Designing a minibinder for a Mycena WD-like domain-containing protein

The target is a WD-like domain-containing protein from Mycena.

Target sequence: MRVPATPPQIICQELVNNLAANPRNNVGDLPRAVCLGQSRNECCVSWSAGVGNIPQGDLSSAASQVLGGCTEGLVVSGLARNVQLGGKCVTECLSNRVDGCS

Starting binder: QGHFPPGSDDPAFALRVIARLLERAIDDPRVELTFTFRGDRVSVIERRGGVALEISVRSPRAARLARRFARARSPAERRAVLAEFRRVVAEQ

Predicted starting complex, target first:
Amino acid sequence: MRVPATPPQIICQELVNNLAANPRNNVGDLPRAVCLGQSRNECCVSWSAGVGNIPQGDLSSAASQVLGGCTEGLVVSGLARNVQLGGKCVTECLSNRVDGCS
Amino acid sequence: QGHFPPGSDDPAFALRVIARLLERAIDDPRVELTFTFRGDRVSVIERRGGVALEISVRSPRAARLARRFARARSPAERRAVLAEFRRVVAEQ
């Protein structure tokens, strides 16, 4: 039995809000993810390839679109393709795993 | 272990989201869905806000129904497919 990949919507909304509220904070590729929450209630924004150091605000638009489009009930999971990060076109994923786009 | 997109670990969730997307595409002509298939796996892609949102599921019945939805030429045909799709959802 595999662990569900559907984090709580409310935790994911908080993460997206934090990315937008502190948009100049840099994130890097080790790991290619930013997460919020603990243990069984973790939400992660992840991306499919290395983009270097980027301002975390660059993650917020696609993550917000996934949150709005791929939520069902109290949980969310999904991805956005064709996201521009660090001058590259990558996939951005919303899941309960650091390696959610792997 | 493969490279599954988020939502593929919970087929009931994926099917519910896909059913909602099909319904939105029937109700709103601005909604554009693209379907890709790999065997019994179907990915449903909605273009939104300059990006392509994707959810996928491995389900032979869902893949067949999505192919019919993609080929449908009328809203009535699409609604018939959606009704069948909703029965697949209910069986989860």

All structures and outcomes here are computed predictions, with no experimental measurement behind them.

What happens with F13L and R20I in the binder's first helix, plus R48K in its second strand? The modelled interface deteriorates, and the starting design remains the reference against which candidates are compared. Binder Phe13 nestles among target Thr6, Glu72, Val75, Val76 and Ser77, while binder Arg20 forms a salt bridge with target Glu72. Smaller or uncharged replacements may sacrifice these interactions, but the candidate cannot be placed reliably.

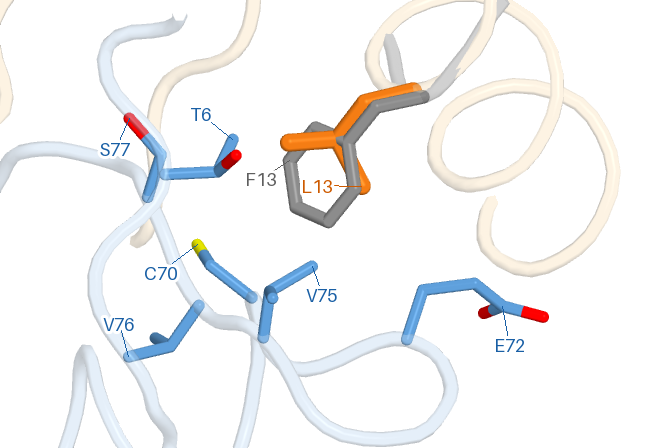
F13L overlaid on the reference pose near target Thr6, Glu72 and Val75, with the old side chain gray, the new one orange and target residues blue. Throughout, dashed lines are the polar contacts of just the one model drawn; the discussion ignores those that don't recur across predictions.

How about R16F in the first helix with E54D in the third strand? A weaker binder is expected, with no dependable placement. Binder Arg16 lies against target Glu72, and binder Glu54 pairs with target Arg81. Removing the first charge or shortening the reach of the second could be responsible.

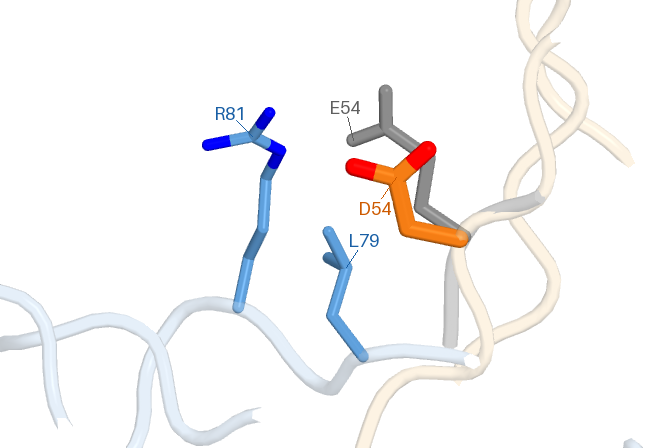
E54D superimposed on the reference pose beside target Leu79 and Arg81.

What does A52D do in that same strand? The modelled interface improves, making this candidate the reference. Binder Asp52 keeps the backbone hydrogen bond to target Arg81 and adds a hydrogen bond to target Asn82, suggesting that a polar side chain exploits a partner alanine cannot.

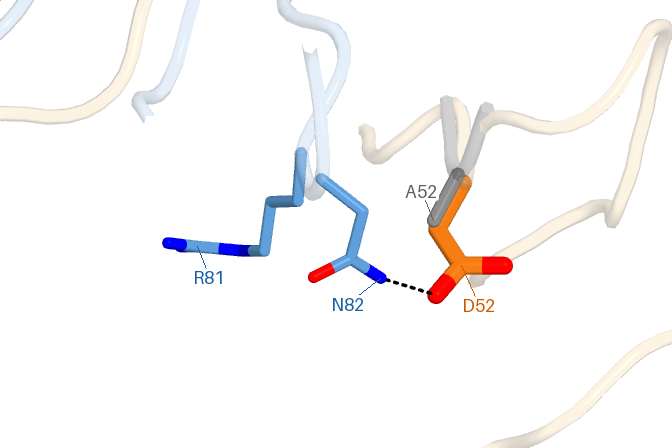
A52D beside target Arg81 and Asn82.

And F13H, which exchanges one ring for another? The modelled interface is essentially unchanged, so the reference stands. Histidine retains most of the packing and hydrogen-bonds to the backbone of target Cys70 and Ser77, perhaps offsetting the cost of burying a more polar ring.

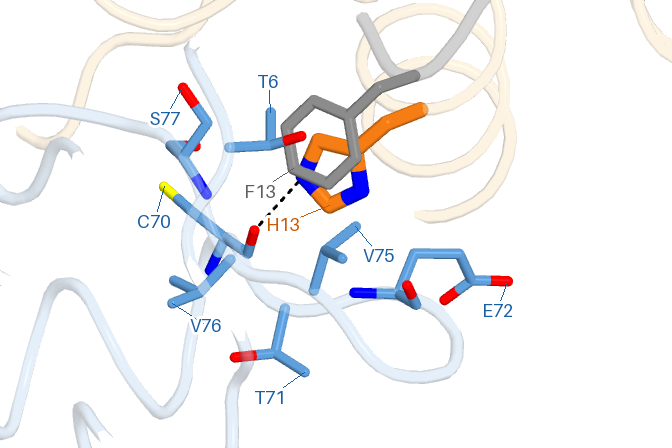
F13H among target Thr6, Cys70, Glu72, Val75 and Ser77.

What follows from R48K with L53F in the third strand? The candidate is expected to bind more weakly. In the reference, binder Arg48 hydrogen-bonds to target Gln65, and binder Leu53 fits against target Gln65, Val66 and Ala80. Phenylalanine might crowd that space, though no trustworthy pose confirms it.

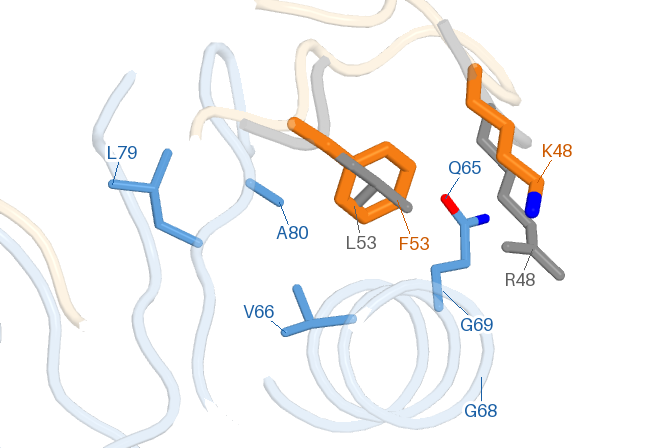
L53F and R48K near target Gln65, Val66 and Ala80.

Where do two lysines, R16K and E54K, lead? The modelled interface deteriorates, and its geometry becomes uncertain. Binder position 16 stays positive, but position 54 reverses charge beside target Arg81, plausibly turning attraction into repulsion.

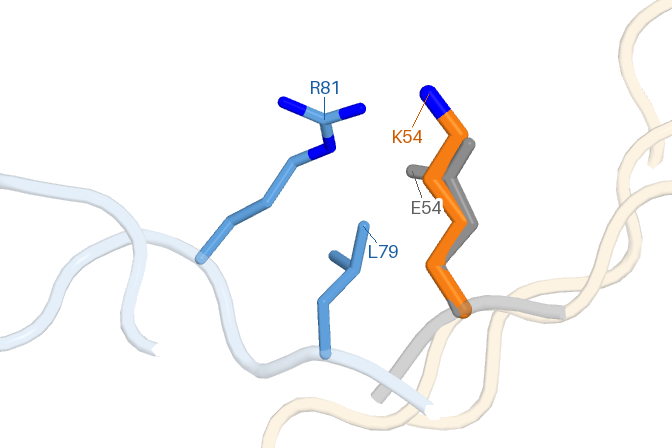
E54K laid over the reference pose near target Leu79 and Arg81.

What about E54I alone? This is predicted to be a weaker binder. Isoleucine preserves the backbone hydrogen bond to target Leu79 and touches both Leu79 and Arg81, but the salt bridge disappears. Packing apparently cannot replace the charge pair.

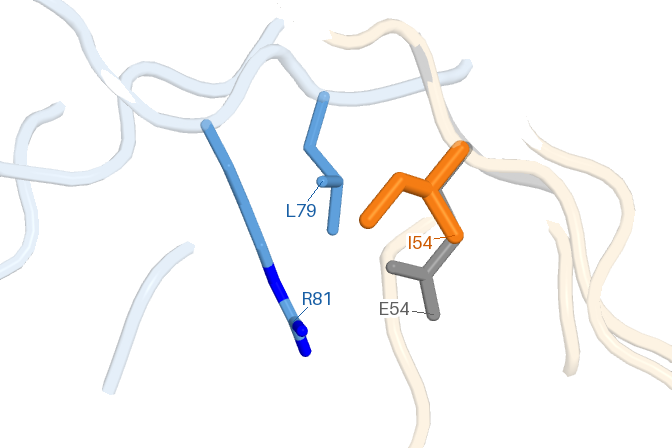
E54I against target Leu79 and Arg81.

How do D9W in the binder's opening loop and L22F in its first helix fare? The modelled interface improves, and both are carried forward. Binder Trp9 trades a salt bridge with target Arg97 for packing against it, still touching target Ala5, while binder Pro5 and Pro6 gain contacts with target Leu79 and Ser95, respectively. Binder position 22 makes no lasting target contact, but could act through the fold, so the credit cannot be divided.

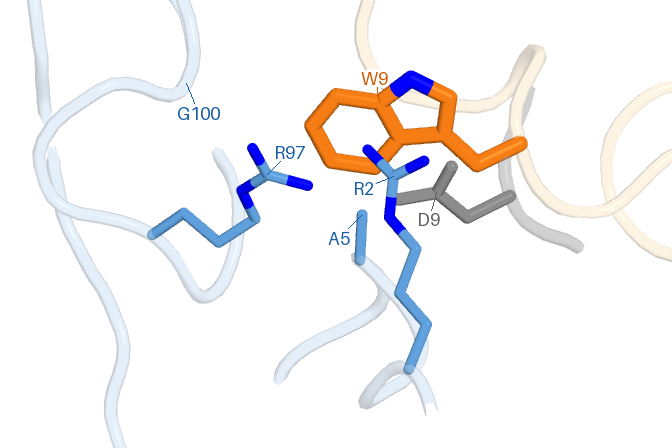
D9W near target Arg2, Ala5, Arg97 and Gly100.

What comes of R20K with I55M in the third strand? A stronger binder is expected, and it becomes the reference. Binder Lys20 keeps arginine's hydrogen bond to the target backbone at Thr71 but not at Gly69, and binder Met55 gives up packing against target Cys70. The binder shifts, bringing its Trp9 to target Ser77 and Gly78 and its Arg24 to target Gly69. That repositioning may outweigh the local losses.

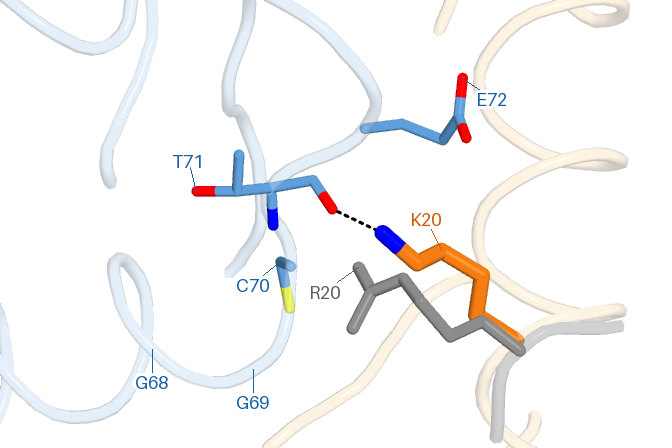
R20K beside target Gly69, Thr71 and Glu72.

What if G50Y, in the loop before the third strand, joins L53I and M55Y? The modelled interface deteriorates sharply, leaving no credible pose. Binder Gly50 and Met55 only graze the target, whereas Leu53 sits against the target's helix. Bulky tyrosines or isoleucine's different branching could disturb the strand's fit.

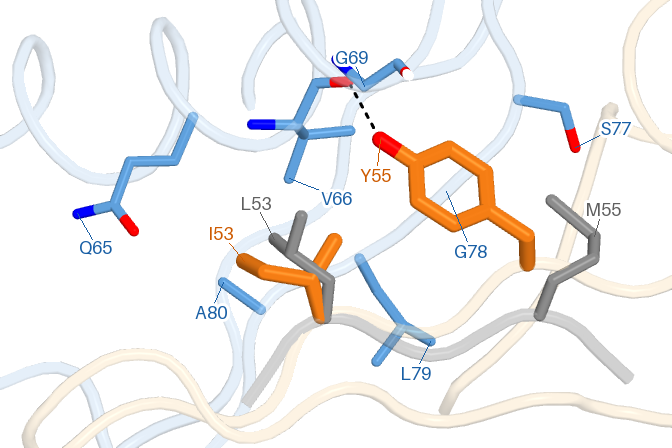
L53I and M55Y near target Gln65, Val66, Ser77 and Ala80.

How does the binder respond to P5A in its opening loop, with R16G and L21V in its first helix? The modelled interface improves, and the reference takes all three mutations. Binder Arg16 had formed a salt bridge with target Glu72, and binder Lys20 now takes that role. The new residues hardly reach the target, so the contacts do not clearly explain the gain.

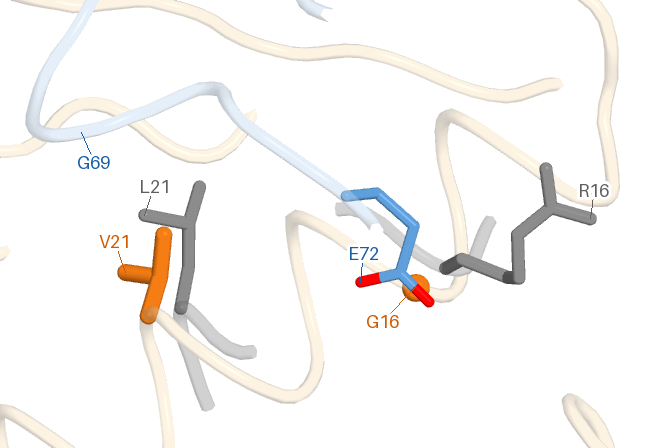
R16G and L21V near target Gly69 and Glu72.

What about R24A in the first helix, together with D52A and E54Y? The prediction is a much weaker binder, without a settled pose. These mutations remove side chains that engage the target's Gly69 backbone, Asn82 and Arg81, respectively. The polar losses probably accumulate.

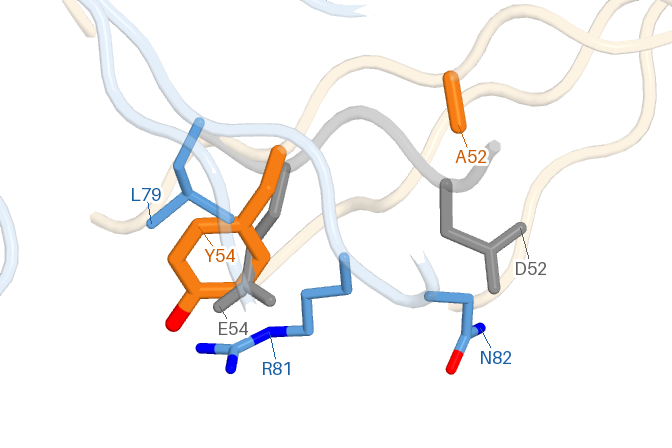
E54Y and D52A mapped onto the reference pose beside target Leu79, Arg81 and Asn82.

What happens when the reversions W9D and G16R accompany V51L in the third strand? The modelled interface deteriorates. Binder Asp9 regains target Arg97 but loses tryptophan's contacts with target Ser77, Gly78 and Leu79. Binder Arg16 takes target Glu72 back from binder Lys20, and the new leucine adds packing with target Ala62 and Val83. These gains seem not to cover the losses.

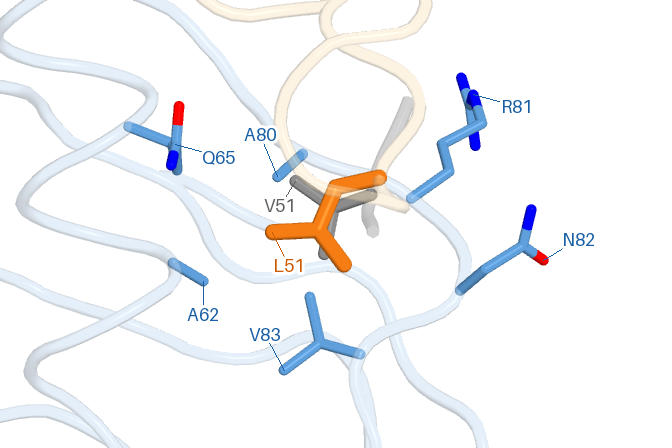
V51L among target Ala62, Gln65, Ala80 and Val83.

And W9E with R24T? Weaker binding is expected. The pose moves as binder Glu9 pairs with target Arg97, while the tryptophan contacts, the hydrogen bond to target Gly69 and the salt bridge to target Glu72 vanish. Either mutation could be responsible.

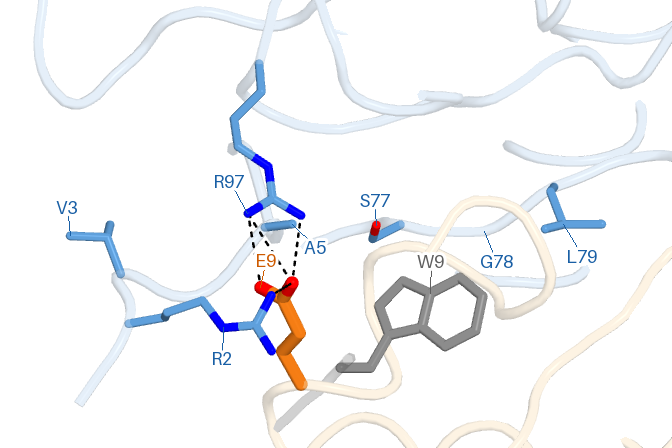
W9E near target Ser77, Gly78, Leu79 and Arg97.

What does V17P in the first helix do alongside L53I? The modelled interface deteriorates greatly, and no reliable arrangement emerges. Binder Val17 rests on target Cys70, and proline, lacking a backbone amide hydrogen, may distort the helix there. L53I, present in another steep decline, is also suspect.

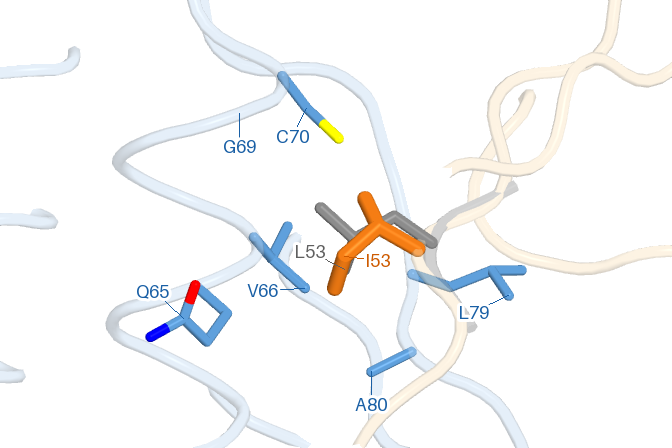
L53I beside target Gln65, Val66 and Ala80.

How does K20R behave on its own? Predicted binding stays about level, and the reference keeps lysine. Either side chain forms the salt bridge with target Glu72, suggesting that charge matters more than shape here.

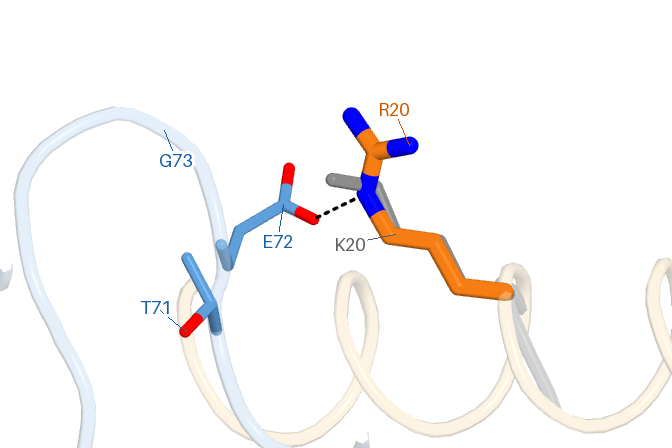
K20R near target Thr71, Glu72 and Gly73.

And F13L on its own? This candidate is expected to be a far weaker binder. Of phenylalanine's packing partners, leucine keeps only target Val75. Binder Trp9 also loses its hydrogen bond to target Ser77, and binder Lys20 its salt bridge. Since histidine was tolerated, this site seems to need a flat ring more than hydrophobicity alone.

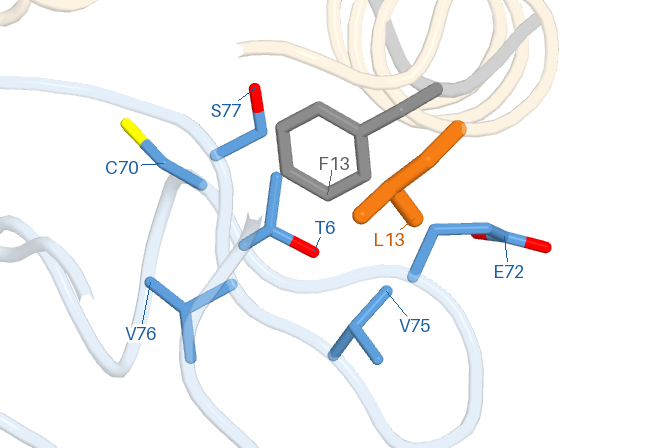
F13L among target Thr6, Glu72, Val75, Val76 and Ser77.

The best design overall carries P5A, D9W, R16G, R20K, L21V, L22F, A52D and I55M, and is expected to be a much stronger binder than the starting design.

Final binder: QGHFAPGSWDPAFALGVIAKVFERAIDDPRVELTFTFRGDRVSVIERRGGVDLEMSVRSPRAARLARRFARARSPAERRAVLAEFRRVVAEQ

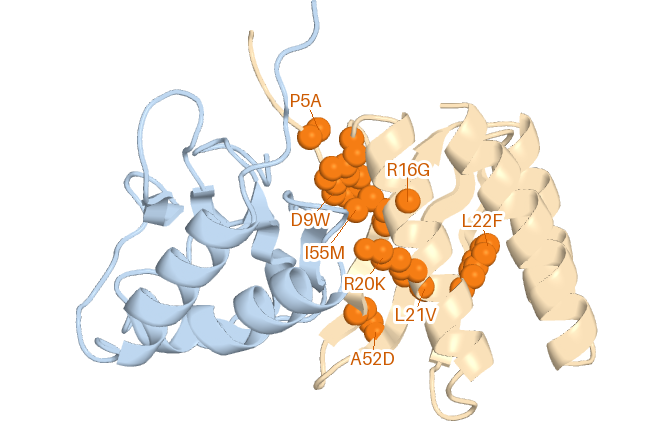
The final complex, with the target pale blue, the binder pale orange and side chains that differ from the start as orange spheres.

What, then, does this target want? The predictions favor a binder strand that pairs with the backbone of target Leu79 and Arg81. Along it, binder Asp52 hydrogen-bonds to target Asn82, binder Glu54 pairs with target Arg81, and binder Val51 and Leu53 pack around target Gln65 and Ala80. On the binder's helix, they favor an aromatic ring at position 13 and a positive charge at 20 facing target Glu72. Support for binder Trp9, Val17 and Arg24, as for Leu53, comes from combined mutations and is less certain. The predictions argue against leucine at binder position 13 or losing the glutamate at 54 and, more tentatively, against acids at 9, proline at 17 or a reshaped side chain at 53.